A tyrosine on a helix stood out at this site on the target, the DNA polymerase beta domain region of a bacterial protein. Its ring lay between a patch of nonpolar side chains and a group of charged ones, and it could offer a partner both a flat surface and a hydrogen bond. The binder was a nanobody (VHH). All structures and binding outcomes described here were predicted by computation, and none came from an assay.

Target sequence: MAVEQATIFKTPGADDPALAEIVRRLVEAYQPERIYLFGSVARGDAGAHSDYDLLVVVPDDAPLERRRSKLAYEALRGTGTAADVLVCTRSYFEDRRLLKASLPGTVQREGRLLHGA

Starting nanobody: DVQLVESGGGLVQPGGSLRLSCAASGRTFSRAVMGWFRQAPGKEREFVVAIFRFNFREDAVSLEGRFTISRDNAKNTVYLQINSLRPEDTAVYYCASAKEFDFDSNDIESWFQYWGQGTLVTVSS

Folding the sequences together gives this model.
């Protein structure tokens, strides 16, 4: 009986080319360990004009400029898509992922993984 | 510029509760990170709690959930509810604001650019 199927859908946002392009640019700019989508789009209750809310998780030893959200503004110039990008280190995320009110805790609970493991 | 004014401090007994307010003037509180810090006599200022846009929170782990931050964007005001007060909670409490906040726990205070003058909370029997 092979009901067990840990189905990993590798293409979050496959029906959303704008999101895929945003992810591609953020990967190039940050060389991140992970990117999550969170907020109303991730919950499935987004309106037609909702922004993408993204969390970029970088290595603890990333250079300072790759730990700043300013880099995202430059990387996403010209996409024409509204995105709010937050950046945290791996340690910040892991230390808080079970804290219900924290940003990592909320992302862990209701976010979607778009990149990495 | 942004001005932050704390109120609500005073003398309370151990085990009691107190609610501090921080009124902000200036722009953009719906997207600002707002936080509370405290400084006991003779000690360095320490982080207590912050609230981000989308109402995420960052709590100092050592404070065991006795401190609750909330925000009223219509009034440009943040609140700090302090429960189960202990004598070690005696301190000047500062409201602070940041436009940007890097999520690096080692530098939390350095991201706050605007500071109030503080309100004194004294916990004594």
């Amino acid at each position: 009986m092979a009901v067990e199927q840990a189905t990993i859908f590798k293409t979050p946002g496959a029906d959303d080319p704008a999101l895929a392009e945003i992810v591609r640019r953020l990967v190039e700019a940050y060389q991140p360990e992970r990117i999550y989508l969170f907020g109303s789009v991730a919950r499935g209750d987004a309106g037609a004009h909702s922004d993408y809310d993204l969390l970029v998780v970088v290595p603890d030893d990333a250079p300072l400029e790759r730990r700043r959200s300013k880099l995202a503004y430059e990387a996403l110039r010209g996409t024409g898509t509204a995105a709010d990008v937050l950046v945290c280190t791996r340690s910040y995320f892991e230390d808080r992922r079970l804290l219900k009110a924290s940003l990592p805790g909320t992302v862990q609970r209701e976010g979607r993984l778009l990149h990495g493991a | 510029d942004v001005q932050l004014v704390e109120s609500g401090g005073g003398l309370v007994q151990p085990g009691g509760s107190l609610r501090l307010s921080c009124a902000a003037s200036g722009r953009t509180f719906s997207r600002a990170v707002m936080g509370w810090f405290r400084q006991a006599p003779g000690k360095e200022r320490e982080f207590v709690v912050a609230i981000f846009r989308f109402n995420f929170r960052e709590d100092a782990v050592s404070l065991e959930g006795r401190f609750t931050i909330s925000r009223d964007n219509a009034k440009n005001t943040v609140y700090l509810q302090i429960n189960s007060l202990r004598p070690e909670d005696t301190a000047v409490y500062y409201c602070a604001s940041a436009k940007e906040f890097d999520f690096d726990s080692n530098d939390i205070e350095s991201w706050f650019q605007y500071w109030g003058q503080g309100t004194l909370v004294t916990v004594s029997s």

Numbering ran sequentially along each chain, following no antibody scheme, and the tyrosine was target Y92. At the start, the nanobody reached it with E58 from CDR2 and F103 from CDR3. Elsewhere, binder F56 lay against target F38, S102, L103 and T106, while binder R53, D102 and D104 formed salt bridges with target D84, R68 and R67, respectively. Each round modified the best design so far, the incumbent, and was judged against it.

## Round 1: F103P

F103P made predicted binding weaker, and the starting design remained the incumbent. In CDR3, the phenylalanine had rested against target L86, C88, Y92 and L103. With proline, the nanobody could not be placed reliably. Proline removed the ring and also constrained the backbone, and either change might have been responsible.

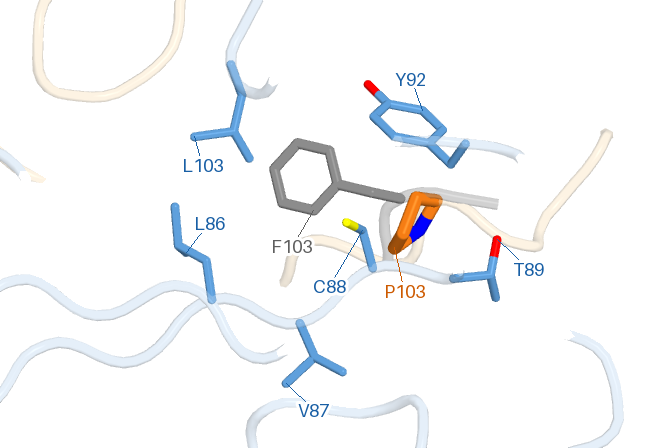
F103P, with the old side chain in gray, the new one in orange, and target residues including L86, C88, Y92 and L103 in blue. Each close-up shows one of several predicted models, with close polar atoms joined by dashes; the text counts only contacts that most of the models share.

## Round 2: E58S

The modelled interface after E58S was plausibly far less stable, so the replacement was dropped. This CDR2 glutamate had lain against target Y92 and R96, hydrogen bonding to the tyrosine and forming a salt bridge with the arginine. The variant gave no dependable structure of the complex. Short and uncharged, serine probably could supply neither the reach nor the attraction of the carboxylate.

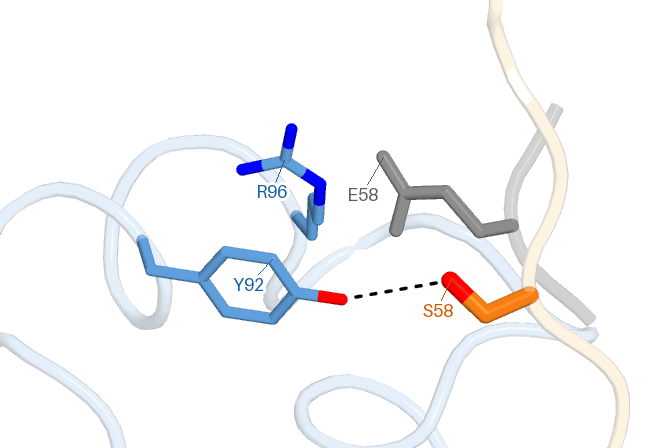
E58S beside target Y92 and R96.

## Round 3: F101I and D102I

The predicted outcome of F101I with D102I for engagement of the target was an improvement, and this CDR3 variant became the incumbent. Binder position 101 had no persistent contact before or after. At 102, isoleucine gave up the salt bridge to target R68 and settled against L64, R67 and R68, while binder F103 gained a backbone hydrogen bond with target T89.

Arginine carries its charge at the end of a hydrocarbon stem, which may explain how a nonpolar residue suited these neighbours. The contacts pointed toward position 102, but the paired change did not isolate it.

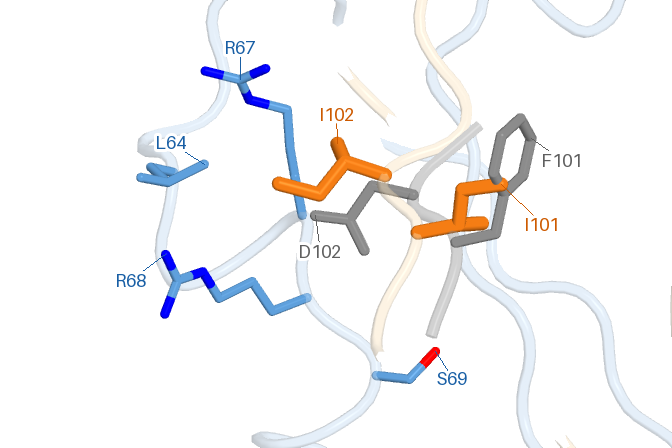
F101I and D102I with target L64, R67, R68 and S69.

## Round 4: D104P

D104P weakened computed binding and was not kept. The CDR3 aspartate had paired with target R67 and leaned on T89, whereas proline only grazed them. Binder F103 also lost contact with target Y92. The replacement seemed to surrender a charge pair without providing useful packing in return.

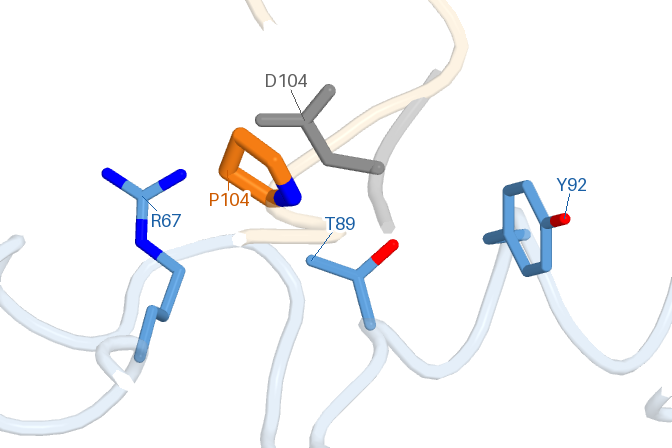
D104P near target R67, T89 and Y92.

## Round 5: D104F

After D104F, the modelled interface was plausibly more stable, and the variant took over as incumbent. The salt bridge to target R67 disappeared and the nanobody shifted. The new ring lay against target L86, C88, Y92 and L103, and the residue's backbone hydrogen bonded to that of target V87 and T89.

F104 thus occupied the patch first held by binder F103, which lost target Y92 and its backbone bond to T89 but now packed against V58, R67 and T89. Binder R57 also lost its packing against target A101. Covering nonpolar surface while pairing with a target strand probably outweighed these losses.

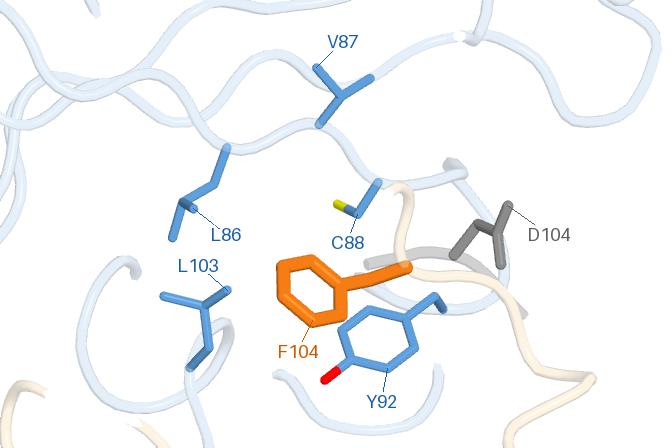
D104F with target L86, V87, C88, Y92 and L103, the old binder laid onto the new pose.

## Round 6: E58P

For engagement of the target, the computed outcome of E58P was a loss, and glutamate stayed. The hydrogen bond to target Y92 and salt bridge to R96 gave way to a faint contact with A101. Binder F54 gained packing against target D84 and L86, but binder R53, F56 and F103 each lost some. Together with the serine result, this suggested a need for a long, acidic side chain here.

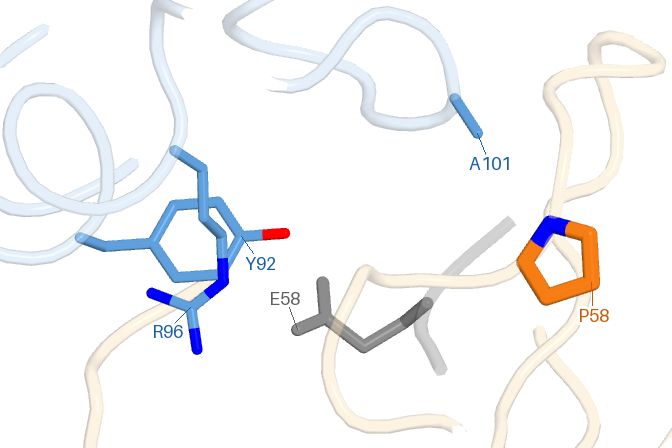
E58P with target Y92, R96 and A101.

## Round 7: N106S

N106S made predicted binding far weaker, leaving the incumbent in place. The CDR3 asparagine had hydrogen bonded to S91, D95 and R96 on the target helix, while serine merely brushed S91, Y92 and D95. An amide can donate and accept hydrogen bonds through separate atoms, and the shorter hydroxyl side chain probably could not span the same partners.

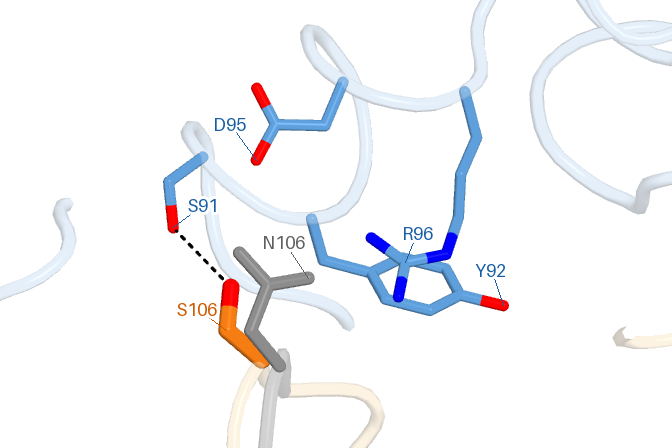
N106S beside target S91, Y92, D95 and R96.

## Round 8: R57T and F103L

With R57T and F103L together, the predicted interface was plausibly more stable, and both were carried forward. In CDR2, R57 had made a backbone hydrogen bond with target A101, whereas threonine found no lasting partner, and neighbouring F56 lost target S102. In CDR3, leucine kept the phenylalanine's contacts with target R67, V87, C88 and T89 but no longer reached V58. These losses did not explain the gain, and neither replacement could be credited alone.

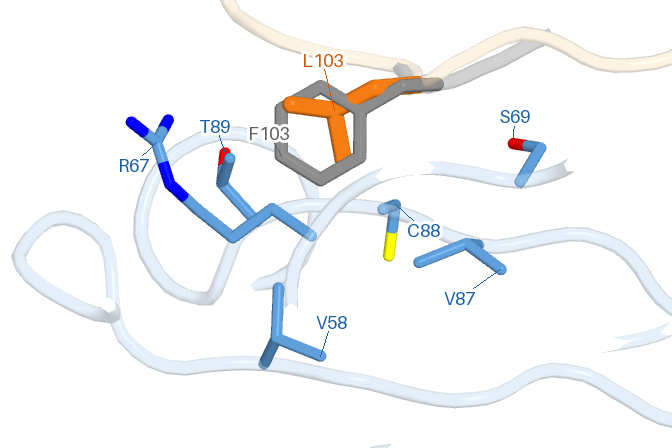
F103L among target V58, R67, V87, C88 and T89.

## Round 9: F104D and S105D

The predicted outcome of F104D with S105D was a large loss of engagement, and the pair was discarded. At binder position 104, packing against target L86, C88 and Y92 and the backbone bonds to V87 and T89 were exchanged for a salt bridge with R67 and contact with T89. Binder S105 had only skimmed target T89 and Y92. Aspartate there paired with target R96 but also came close to the negative D95.

The nanobody shifted, gaining contacts through its E100 and I102 and losing some through its L103 and N106. Both the missing ring and the charge repulsion could have contributed.

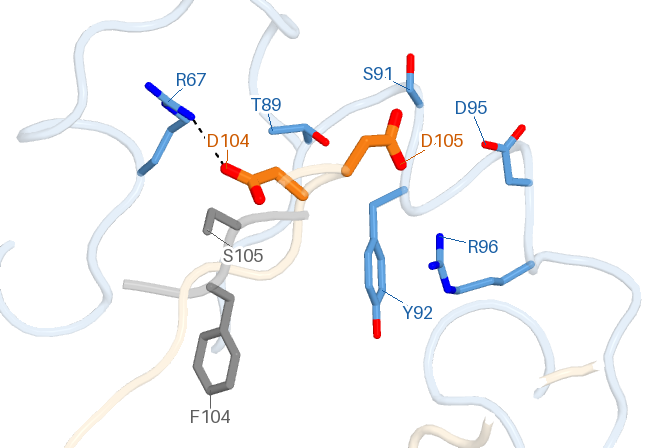
F104D and S105D with target R67, T89, Y92, D95 and R96, the old binder laid onto the new pose.

## Round 10: F104D

F104D alone made modelled binding weaker, so F104 was retained. Aspartate again traded the nonpolar patch and strand pairing for target R67 and T89, and binder L103 and N106 again lost contacts. Gains elsewhere, including a salt bridge from binder E100 to target R68, apparently did not compensate. The decline was smaller than in round 9, suggesting that S105D had added a cost of its own.

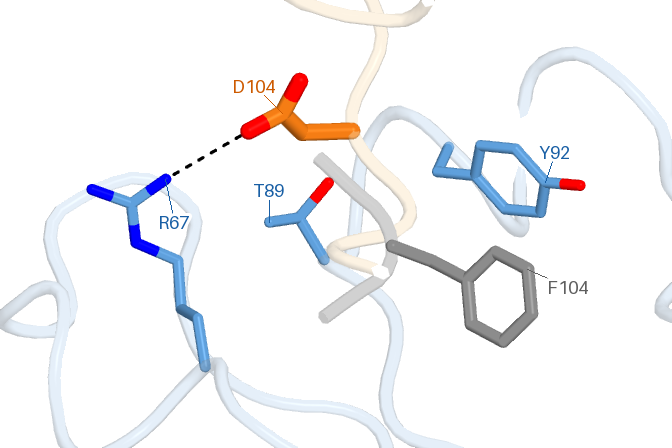
F104D with target R67, T89 and Y92, the old binder laid onto the new pose.

## Round 11: W111V

The computed interface after W111V was plausibly far less stable, and the incumbent stood. This CDR3 tryptophan had rested on target Y92, and with valine no trustworthy binding arrangement emerged. A small branched side chain probably could not stand in for the broad indole surface.

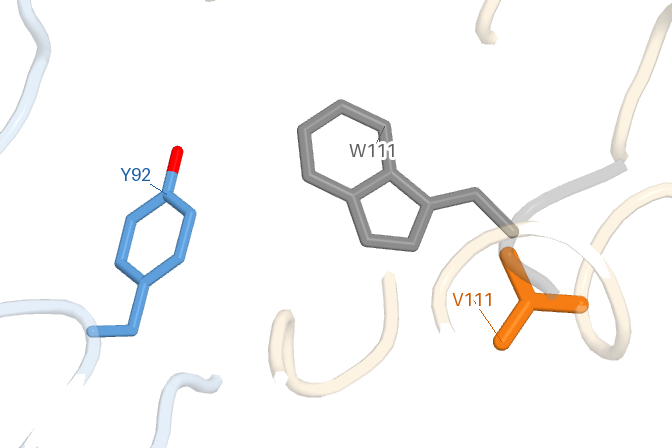
W111V beside target Y92.

## Round 12: S105Q

For predicted engagement, S105Q was a loss, and serine was kept. Serine had made only glancing contact with target T89 and Y92, and glutamine did likewise while also brushing R67. So similar a set of contacts left the decline unexplained.

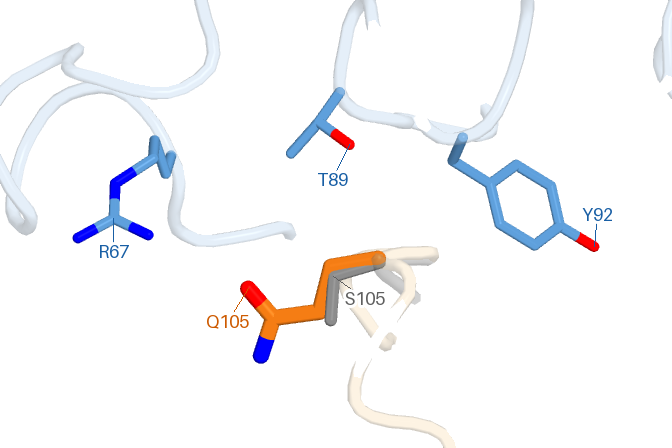
S105Q near target R67, T89 and Y92.

## Round 13: W111Y

W111Y made expected binding far weaker and was set aside. Where tryptophan had packed against target Y92, the tyrosine variant, like the valine one, could not be positioned with confidence. An aromatic ring alone therefore seemed insufficient. The size or shape of the indole may have mattered, either against the target or in supporting CDR3.

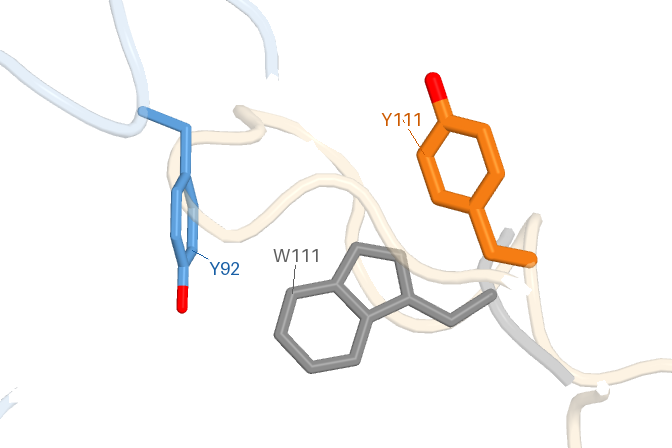
W111Y with target Y92, the variant laid onto the earlier design's pose.

## Round 14: L103I

After L103I in the binder, the modelled interface was plausibly about as stable as before, so the incumbent kept leucine. Isoleucine preserved contact with target R67, V87 and C88 but lost T89, while binder F56 regained target S102. The position appeared to tolerate different branching in a nonpolar side chain of equal size.

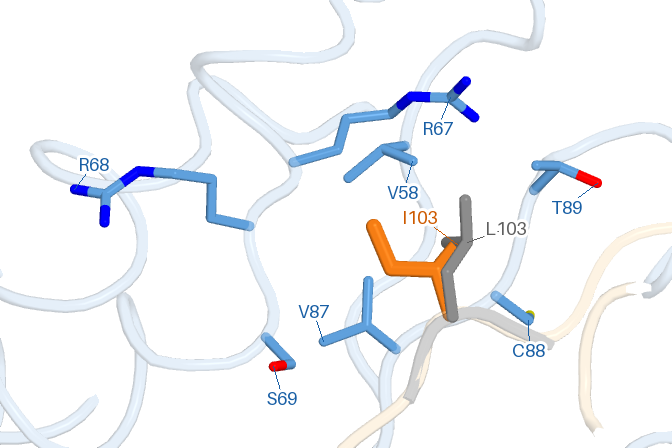
Binder L103I among target R67, V87, C88 and T89.

## Round 15: S105N

The outcome of S105N for computed engagement was a loss, and the incumbent was unchanged. Unlike serine, with its light touch on target T89 and Y92, asparagine hydrogen bonded to S91, D95 and R96. These new bonds did not account for the result. They involved the partners that binder N106 had used in round 7, so they may have added little that the loop lacked.

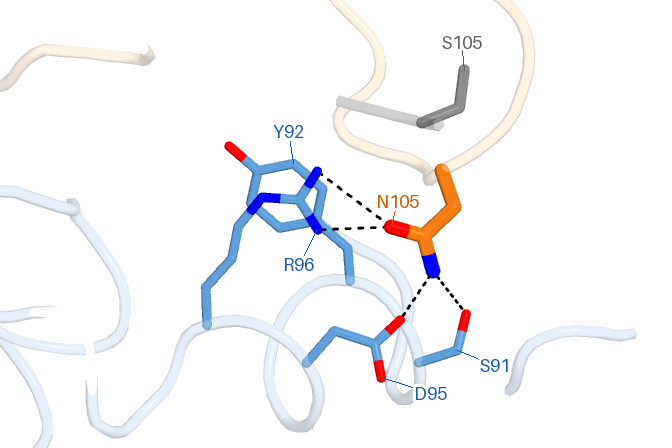
S105N with target S91, Y92, D95 and R96, the old binder laid onto the new pose.

## Round 16: I101F

I101F made predicted binding stronger, and the restored starting residue entered the incumbent. Isoleucine by now lay against target S69 and K70, and phenylalanine kept the same partners, while binder T57 gained a backbone hydrogen bond with target A101. The ring may have covered the lysine's hydrocarbon stem more fully. The result also hinted that D102I had driven the gain in round 3, although the pose had since changed.

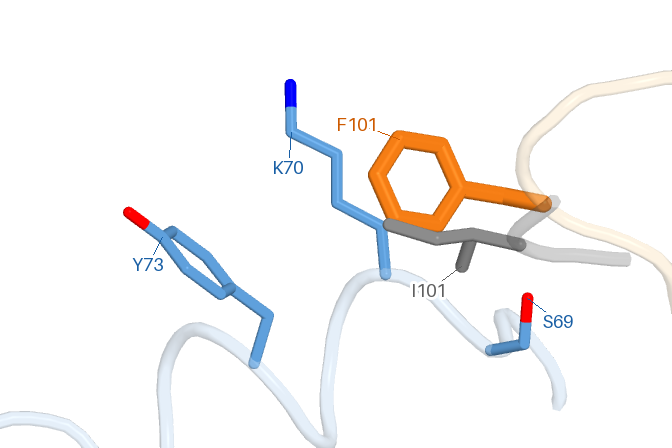
I101F beside target S69, K70 and Y73.

## Round 17: L103Y

With binder L103Y, the predicted interface was plausibly about as stable as the incumbent's, and leucine stayed. Tyrosine kept target R67, V87 and T89, exchanged C88 for L64, and hydrogen bonded to R67. Binder R53 also gained packing against target D84. These additions brought no clear benefit, consistent with a position that accepted several bulky side chains.

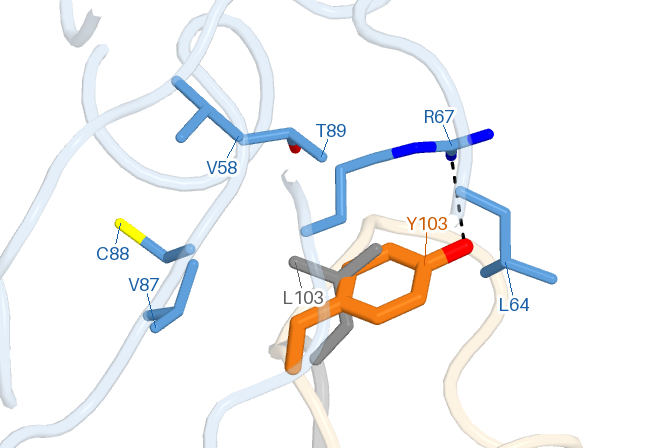
Binder L103Y among target L64, R67, V87, C88 and T89.

## Round 18: F54K

The predicted outcome of F54K for engagement was an improvement, and the variant became the incumbent. In CDR2, phenylalanine had lain against target F38 and D53, and lysine instead formed a salt bridge with D53. A positive charge probably suited that carboxylate better than a nonpolar ring had.

Other adjustments may also have counted. Binder T57 moved its backbone bond from target A101 to S102, and binder E58 gained contact with target S102 and a hydrogen bond to the backbone of target L103. Binder N106 lost its bonds to target S91 and R96.

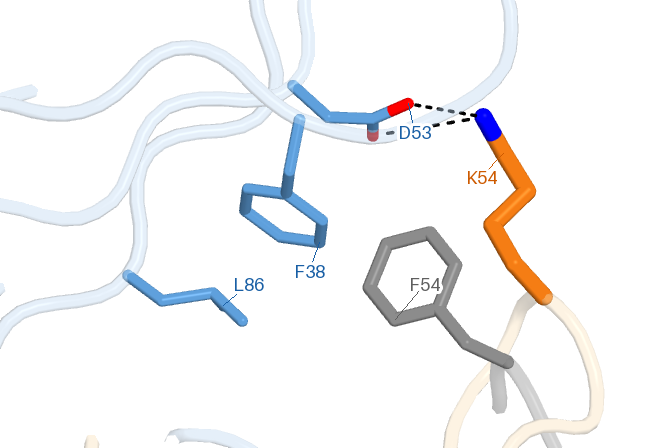
F54K with target F38, D53 and L86.

## The resulting design and the target's preferences

The best design overall: DVQLVESGGGLVQPGGSLRLSCAASGRTFSRAVMGWFRQAPGKEREFVVAIFRKNFTEDAVSLEGRFTISRDNAKNTVYLQINSLRPEDTAVYYCASAKEFILFSNDIESWFQYWGQGTLVTVSS

It carried F54K, R57T, D102I, F103L and D104F. Its predicted binding was far better than that of the starting nanobody, and its interface was modelled with confidence.

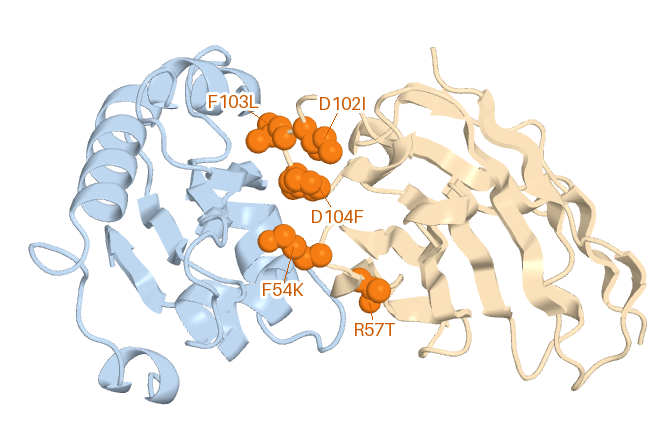
The whole final complex, with the target in pale blue, the binder in pale orange and the side chains that differ from the start as orange spheres.

In CDR3, the predictions favored phenylalanine at 104, covering target L86, C88, Y92 and L103 while its backbone paired with V87 and T89. They also favored tryptophan at 111 against target Y92, and asparagine at 106 bonding to target D95. Phenylalanine was preferred to isoleucine at binder position 101, whereas isoleucine at 102 was supported only as part of a pair. Binder position 103 accepted leucine, isoleucine or tyrosine about equally.

In CDR2, the predictions favored complementary charges, with glutamate at 58 facing target R96 and Y92, and lysine at 54 facing target D53. Binder R53 paired with target D84, and binder F56 covered target F38, L103 and T106, though neither was varied.

The binder replacements to avoid, by these predictions, were proline at 58, 103 or 104, serine at 58 or 106, smaller side chains at 111, larger polar ones at 105, and aspartate at 104, where a salt bridge appeared to be worth less than a ring on the nonpolar patch beside target Y92.